Antibody substitutions against a Mycoplasmatota Smr domain-containing protein

The antibody Fv studied here covers a mostly helical surface of an Smr domain-containing protein from Mycoplasmatota. Exposed leucine, isoleucine and phenylalanine side chains form a hydrophobic patch there, bordered by glutamates, glutamines and lysines.

Target sequence: MRFKIDLHGYNVEQALSKLILGLFQAKEQDYDYLEIITGKGTGAMQVTVEQFLEDENLEYYIEREGCYIVNLSYYGDSDYID

Starting Fv: VH: DVQLQESGPSLVKPSQTLSLTCSVTGDSDRYAPSSWIRKFPGNRLEYMGYVLIGGLTTYNPSLKSRISITRDTSKNQYYLDLNSVTTEDTATYYCANGIPLYWGQGTLVTVSA VL: DIVLTQSPATLSVTPGNSVSLSCRASQSVSTQLHWYQQKSHESPRLLIKAASQLISGIPSRFSGSGSGTDFTLSINSVETEDFGMYFCQQTQDEPFTFGGGTKLEIK

Predicted complex (target, then binder):
């Protein structure tokens, strides 16, 4: 089950807000995956998404250009120490 | 686990700025949004906006540039400023944590000459 | 903006009977639909998240169902403590919006 985040039409700051909020909601609702849509030819947005995912240490793959699939299966398990 | 308490004036004059504080106690997820919601007379609820970690904000377009939500993590507080109020801004104001929402106690603010 | 229409506006019920409250969205909200209860002089309380997920500590007589545009909150064997306002909220699209509420009252 995938929680979808569609970033079409947003600037970088708005996209970061939607990524943080989407990650929180997906965790809260026990989703296994995020699906992040940037669209084709959106290089700055693709960099933004990749940097966010790497900073969060999230495992992902690119299903197609502008579509990121993020594995959430282990994300909540590391929150106990914070 | 998270408790929220609104504070601020209960009476504000038209054209002034309505300023409220939400005091947060307990542990919150660092990515949980910090929200303001208001309930008008007649039971209509409006989601006003939220602030995230790093100060990232999203506001209801109906409030345009009148709204500002800010946070002070050293005090475990976040704030609502609503500029240029009118009597139509009379409502009970709630701060809330997360999505879906866990609500504070609420505070009635009356805008009257 | 996504409009949520709750019906009926007022629902009168004798304690012990079961009721269903409707929330309909003007466009699909998938399962991003949540239910709150607000009693007189109290803050709203979250009952159901994500259409059907019962919140810990909420009595099992409450349940939620639906996806897309049509959602139902069900209360099996209503108790006197259940009377009050019920609101749905969507979090699919910003701005997030609430329904107009259903008042549950004693018959």
């Amino acid at each position: 089950m995938r929680f979808k985040i569609d970033l079409h039409g947003y600037n970088v700051e708005q996209a970061l807000s939607k990524l943080i909020l989407g990650l929180f909601q997906a965790k809260e609702q026990d989703y296994d995956y995020l699906e992040i849509i940037t669209g084709k030819g959106t290089g700055a947005m693709q960099v933004t998404v990749e940097q966010f995912l790497e900073d969060e240490n999230l495992e992902y793959y690119i299903e197609r250009e502008g579509c990121y699939i993020v594995n959430l299966s282990y994300y909540g398990d590391s929150d106990y120490i914070d | 686990d998270v408790q929220l308490q609104e504070s601020g004036p209960s009476l504000v004059k038209p054209s002034q700025t309505l300023s409220l504080t939400c005091s947060v106690t307990g542990d919150s997820d660092r990515y949980a949004p910090s929200s303001w919601i208001r309930k008008f007379p007649g039971n209509r609820l409006e989601y006003m906006g939220y602030v995230l970690i790093g100060g990232l904000t999203t506001y209801n377009p109906s409030l345009k540039s009148r709204i500002s939500i800010t946070r002070d993590t050293s005090k475990n507080q976040y704030y609502l400023d609503l500029n240029s109020v009118t009597t139509e801004d009379t409502a009970t104001y709630y701060c809330a944590n997360g999505i879906p929402l866990y609500w504070g106690q609420g505070t009635l603010v009356t805008v009257s000459a | 903006d996504i409009v949520l229409t709750q019906s009926p506006a007022t629902l009168s019920v004798t304690p012990g009977n079961s009721v269903s409250l409707s929330c309909r969205a003007s466009q699909s909200v998938s399962t991003q639909l949540h239910w709150y209860q607000q009693k007189s002089h109290e803050s709203p309380r979250l009952l159901i998240k994500a259409a059907s997920q019962l919140i810990s500590g909420i009595p099992s007589r409450f349940s939620g169902s639906g996806s897309g545009t049509d959602f139902t909150l069900s209360i099996n064997s209503v108790e006197t403590e259940d009377f009050g306002m019920y609101f749905c909220q969507q979090t699919q699209d910003e701005p997030f919006t609430f329904g107009g509420g259903t008042k549950l009252e004693i018959k």

All structures and outcomes described here are computational estimates, and none has been measured. Heavy and light chain residues carry the prefixes H: and L:, while target residues have no prefix. Numbering is sequential along each chain rather than following an antibody scheme.

In the starting model, the heavy chain covers I20, L21, L23 and F24, and the light chain makes polar contacts with Q25, E28 and Q29. Each round is compared with the parent sequence, meaning the best design so far.

Round 1. What do H:Y31L and H:A32R, both in CDR-H1, do to predicted binding?

Result: The pair is predicted to be neutral and is not kept. Leucine retains the tyrosine's contacts with I20, L23 and F24 but loses E56, including the hydrogen bond. Arginine rests against F24 as alanine did, and the salt bridge from H:D29 to K27 disappears. Covering the hydrophobic patch may matter more than these polar links.

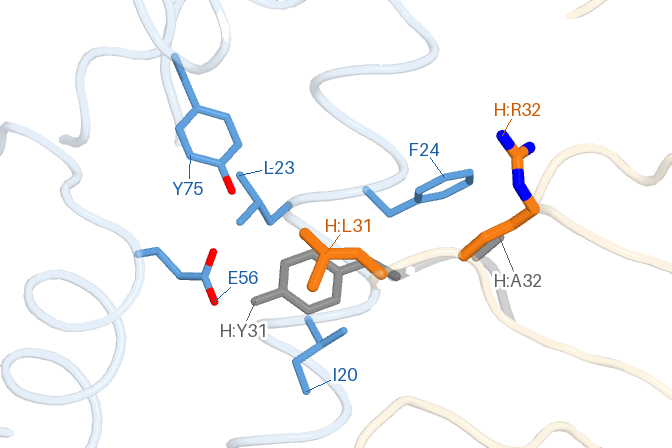
H:Y31L and H:A32R are shown near I20, L23, F24 and E56, with old side chains gray, new ones orange and target residues blue. Here and below, any dashes link polar atoms that lie close in one sampled model; the text follows the consensus of the predictions, so the two can differ.

Round 2. How does H:Y31D fare with H:L52S in CDR-H2?

Result: Predicted affinity falls sharply, and the parent sequence stands. In the parent, H:Y31 covers the patch and H:L52 lies against S17 and I20. The variant cannot be placed reliably, so its contacts are unknown. Small polar side chains probably cover the patch poorly, and aspartate may also repel E56.

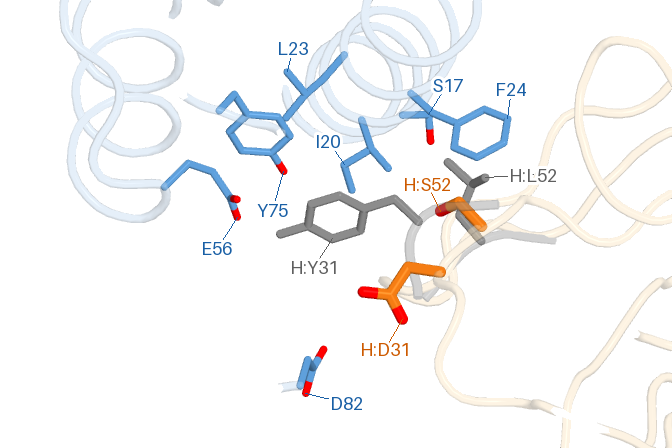
H:Y31D and H:L52S are overlaid on the parent's pose near S17, I20, F24 and E56.

Round 3. What follows from H:I99L in CDR-H3 and L:Q92E in CDR-L3?

Result: The pair is predicted to be beneficial, and both enter the parent sequence. H:L99 keeps the contact with Q25 and trades L21 for F24, perhaps because leucine branches farther from the backbone than isoleucine. Neither residue at L:92 touches the target consistently, although this round cannot separate the two effects.

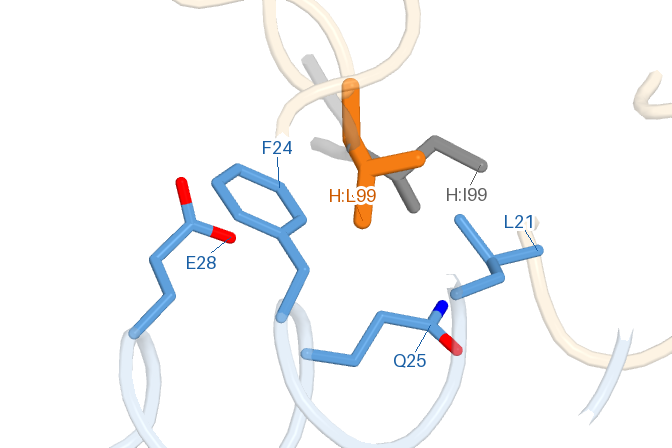
H:I99L is shown with L21, F24, Q25 and E28.

Round 4. What happens when H:Y31F accompanies L:A50G in CDR-L2?

Result: Predicted affinity rises, and both are carried forward. Lacking the hydroxyl, H:F31 cannot hydrogen bond to E56, but it still touches I20, L23 and E56 and exchanges F24 and Y75 for F52. The less polar ring may sit better among these side chains. Glycine gives up most of the alanine's contact with Q29. Elsewhere, L:Q32 gains a hydrogen bond to the target's Y31, and L:T91 loses its bond to Q25.

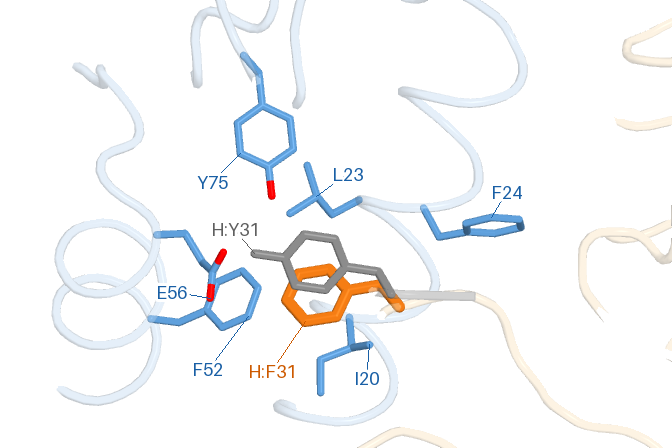
H:Y31F is shown among I20, L23, F24, F52 and E56.

Round 5. How do H:G54Y in CDR-H2 and L:E94L in CDR-L3 affect the design?

Result: The variant is a poorer predicted binder and is set aside. Where glycine had no lasting contact, H:Y54 meets E56, N57 and Y75 and makes a backbone hydrogen bond to E56. At L:94, contact with L21 replaces a salt bridge to K18. The Fv docks differently, so the added contacts may come at the expense of the earlier fit.

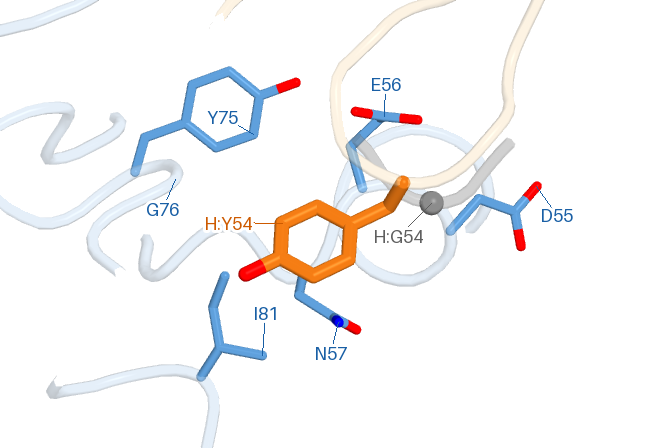
H:G54Y is shown near E56, N57 and Y75, with the parent overlaid on the variant's pose.

Round 6. What if L:E94L is paired with its neighbor L:P95S?

Result: This combination is expected to help, and both join the parent sequence. Leucine gives up the K18 salt bridge but lies against Y10, Q14, S17 and K18. H:L52 gains contact with L21 and H:L99 with F24 and Q25, while L:Q32 loses its bond to the target's Y31. Position L:95 makes no consistent contact before or after, though removing proline may let the loop seat the leucine. The effect of L:E94L seems to depend on what accompanies it.

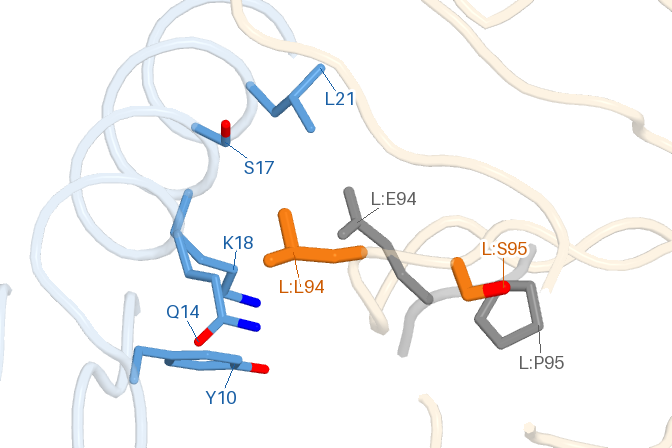
L:E94L and L:P95S appear in an overlay with Y10, Q14, S17 and K18.

Round 7. What is the effect of L:L94K with H:Y102H in CDR-H3?

Result: The pair is strongly disfavored by the calculation and is dropped. Lysine only grazes S17 and L21, losing the leucine's packing, possibly because its charge is unwelcome near K18. H:H102 brushes D79, where tyrosine had no regular contact. The Fv shifts, and despite some new contacts, H:F31 leaves I20 and H:R30 loses its salt bridge to E56.

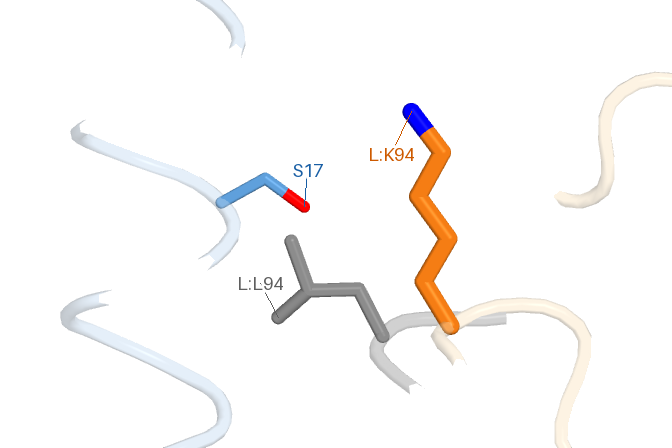
L:L94K appears in an overlay beside S17.

Round 8. How does the interface respond to the rings introduced by H:L99F and L:G50H?

Result: They are expected to hurt, so the parent sequence stays. Phenylalanine touches F24 and Q25 as leucine did, while histidine reaches Q25 and hydrogen bonds to Q29. However, L:Q32 switches its bond from Q29 to Q25, L:K49 loses its bond to the E28 backbone, and H:F31 loses F52. The extra bulk may displace useful contacts.

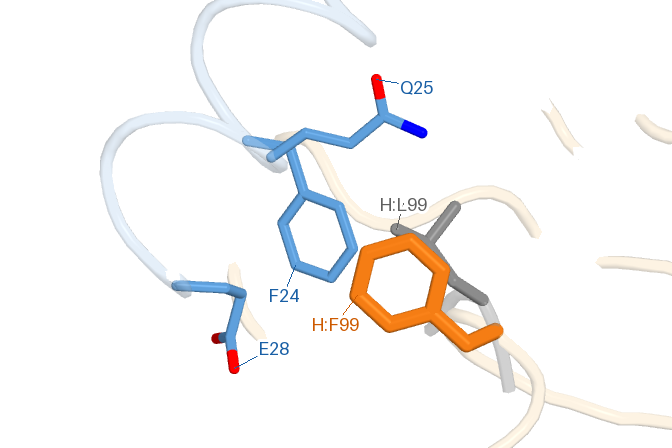
H:L99F is shown with F24, Q25 and E28.

Round 9. What happens when L:G50A and L:E92Q restore two starting residues?

Result: Predicted affinity is essentially unchanged, and the parent keeps L:G50 and L:E92. Alanine regains contact with Q29, and either residue at L:92 makes a backbone hydrogen bond to K18. This suggests that the heavy chain substitutions supplied the gains in rounds 3 and 4, unless the two reversions offset each other.

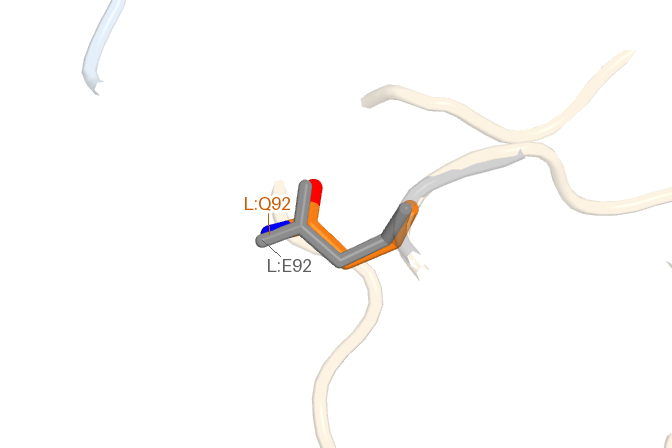
L:E92Q is shown with no target residue close enough to draw.

Round 10. What do L:Q32I and L:H34L do in CDR-L1?

Result: They are predicted to be highly deleterious and are discarded. L:Q32 touches F3 and hydrogen bonds to Q29, whereas isoleucine merely skims Q25, E28 and Q29. Leucine meets E28, replacing the histidine's faint contacts with Q25 and Q29, and the binding orientation changes. This polar edge probably suits side chains that can form hydrogen bonds.

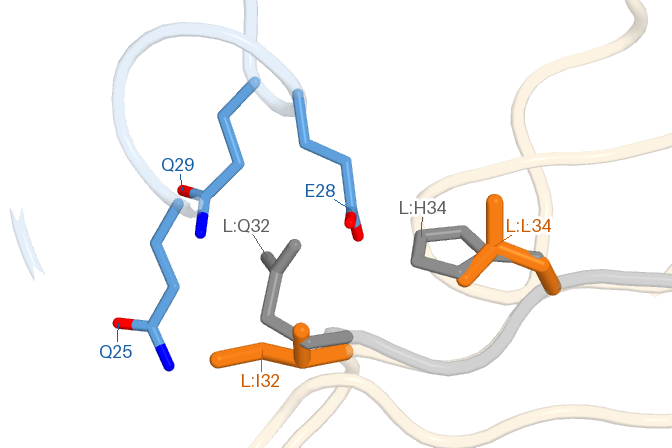
L:Q32I and L:H34L appear in an overlay with Q25, E28 and Q29.

Round 11. How does H:Y50F in CDR-H2 fare with L:T31R in CDR-L1?

Result: The variant is a much poorer predicted binder, and neither substitution is kept. The Fv sits differently, with H:F50 on I20 where tyrosine was on L21. Arginine loses the threonine's marginal contact with the target's Y31. Either substitution could be responsible.

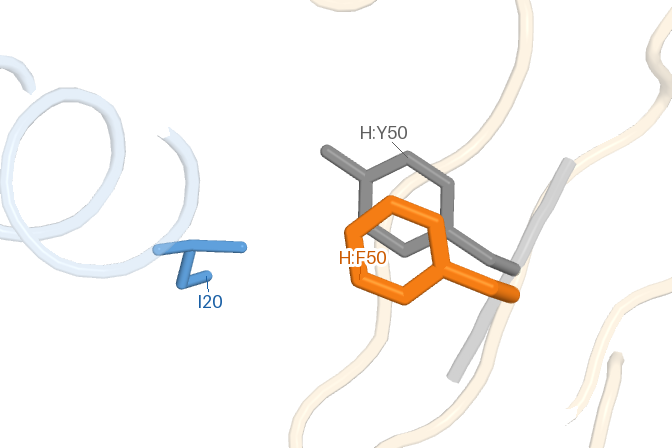
H:Y50F appears in an overlay beside I20.

Round 12. And if H:Y50F comes with H:S28D in CDR-H1?

Result: Predicted affinity again falls steeply, leaving the parent sequence in place. Neither residue at H:28 holds a target contact, and the H:50 ring again moves from L21 to I20 in an altered pose. The shared loss of the hydroxyl is the likely cause, though it is never tested alone. The contacts do not explain why, since H:Y50 shows no hydrogen bond to the target.

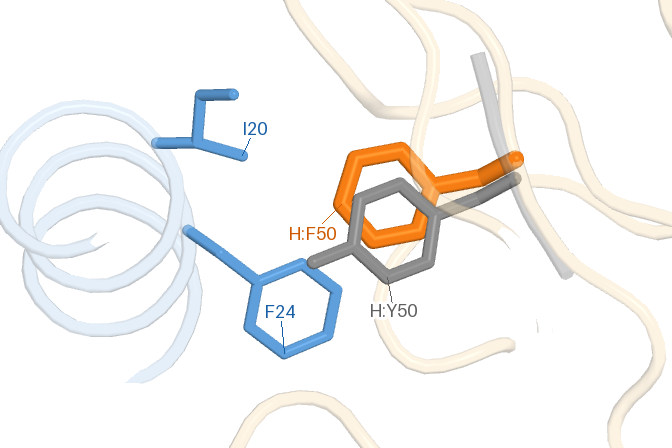
H:Y50F appears in an overlay with I20 and F24.

Round 13. What comes of H:F31W with H:L56H in CDR-H2?

Result: The pair is expected to hurt greatly and is rejected. Tryptophan leaves the phenylalanine's site on I20, L23, F52 and E56 for K27, L58 and Y75. In the rearranged complex, H:56 moves from E13 and L16 to much of that vacated site, hydrogen bonding to D55 and, through the backbone, to E56. Tryptophan may be too large for the site, and histidine may suit L16 less well than leucine does.

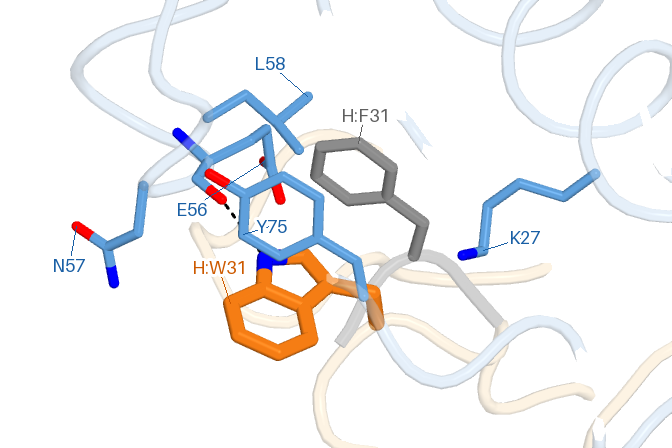
H:F31W appears in an overlay with K27, L58 and Y75.

Round 14. What does replacing two CDR-H1 aspartates through H:D27I and H:D29M do?

Result: The change is predicted to be neutral and is not adopted. H:I27 reaches I81, where aspartate had no stable contact. H:M29 keeps F24 and adds Y80, which H:R30 also engages. These new partners lie near the target's C terminus, whose possible flexibility could make them of little value.

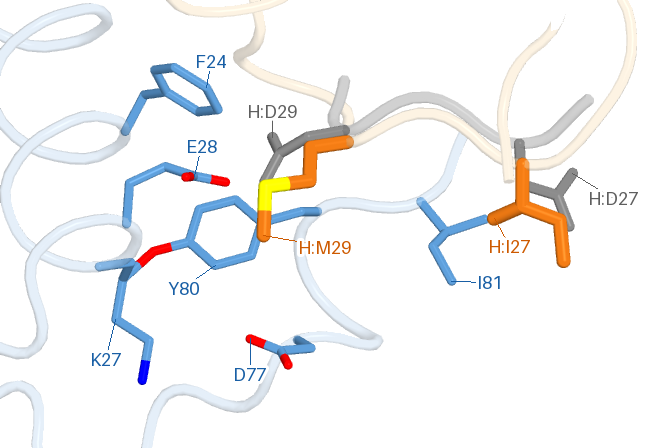
H:D27I and H:D29M are shown near F24, K27, Y80 and I81.

Round 15. How do H:D27M and H:L99T compare with the parent sequence?

Result: Predicted affinity stays about level, and the parent is retained. Methionine adds only a glancing contact with Y80. Threonine exchanges the leucine's packing against F24 and Q25 for a hydrogen bond to E28, which may compensate at this border between hydrophobic and polar surface.

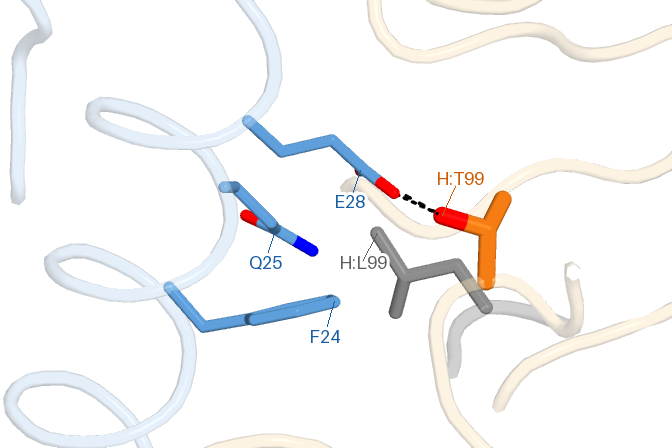
H:L99T is shown with F24, Q25 and E28.

Round 16. What follows from H:I53L in CDR-H2 and L:Q53E in CDR-L2?

Result: The calculation strongly disfavors the pair, and it is not kept. The Fv docks differently, with H:53 leaving I20 and only brushing I81 and D82. L:E53 loses the glutamine's packing and hydrogen bond to the Q29 backbone. Glutamate lacks the amide donor and may be repelled by E28, though the changed branching at H:53 could also contribute.

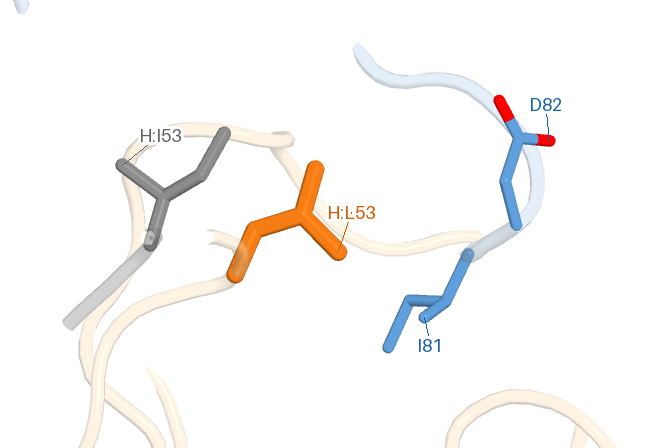
H:I53L appears in an overlay with I81 and D82.

The best design overall is the one from round 6, a far better predicted binder than the start, with a confidently modelled interface. It carries H:Y31F, H:I99L, L:A50G, L:Q92E, L:E94L and L:P95S.

Final Fv: VH: DVQLQESGPSLVKPSQTLSLTCSVTGDSDRFAPSSWIRKFPGNRLEYMGYVLIGGLTTYNPSLKSRISITRDTSKNQYYLDLNSVTTEDTATYYCANGLPLYWGQGTLVTVSA VL: DIVLTQSPATLSVTPGNSVSLSCRASQSVSTQLHWYQQKSHESPRLLIKGASQLISGIPSRFSGSGSGTDFTLSINSVETEDFGMYFCQQTEDLSFTFGGGTKLEIK

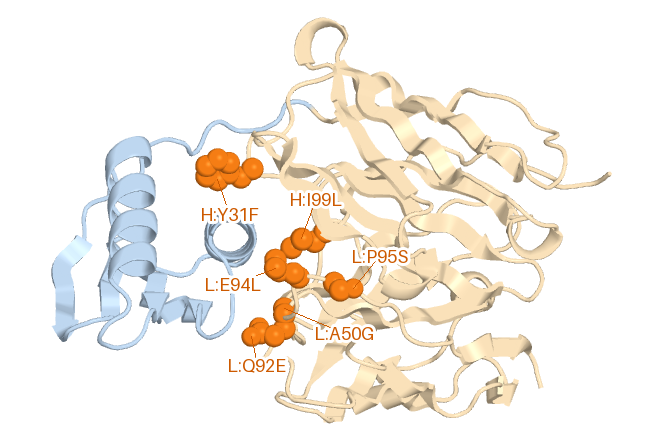
The final complex shows the target in pale blue and the binder in pale orange, with side chains that differ from the start as orange spheres.

Because substitutions come in pairs, preferences at single positions remain inferences. The predictions favor hydrophobic cover over I20, L21, L23, F24 and F52, with phenylalanine at H:31 supported by H:Y50, H:L52 and H:I53, and with H:L56 over L16. They favor leucine at L:94 when serine follows it. Leucine also suits H:99, where threonine appears tolerated. Along the polar edge formed by Q25, E28 and Q29, they favor keeping the hydrogen bonding glutamines L:Q32 and L:Q53 and the positive charge of L:K49.

Extra contacts with the target's C-terminal tail bring no predicted gain. The calculation disfavors variants with aspartate or tryptophan at H:31, phenylalanine at H:50, lysine at L:94, hydrophobic residues at L:32 and L:34, or glutamate at L:53. It also disfavors those with new rings at H:54, or at H:99 and L:50 together, which add local contacts while disturbing the fit elsewhere.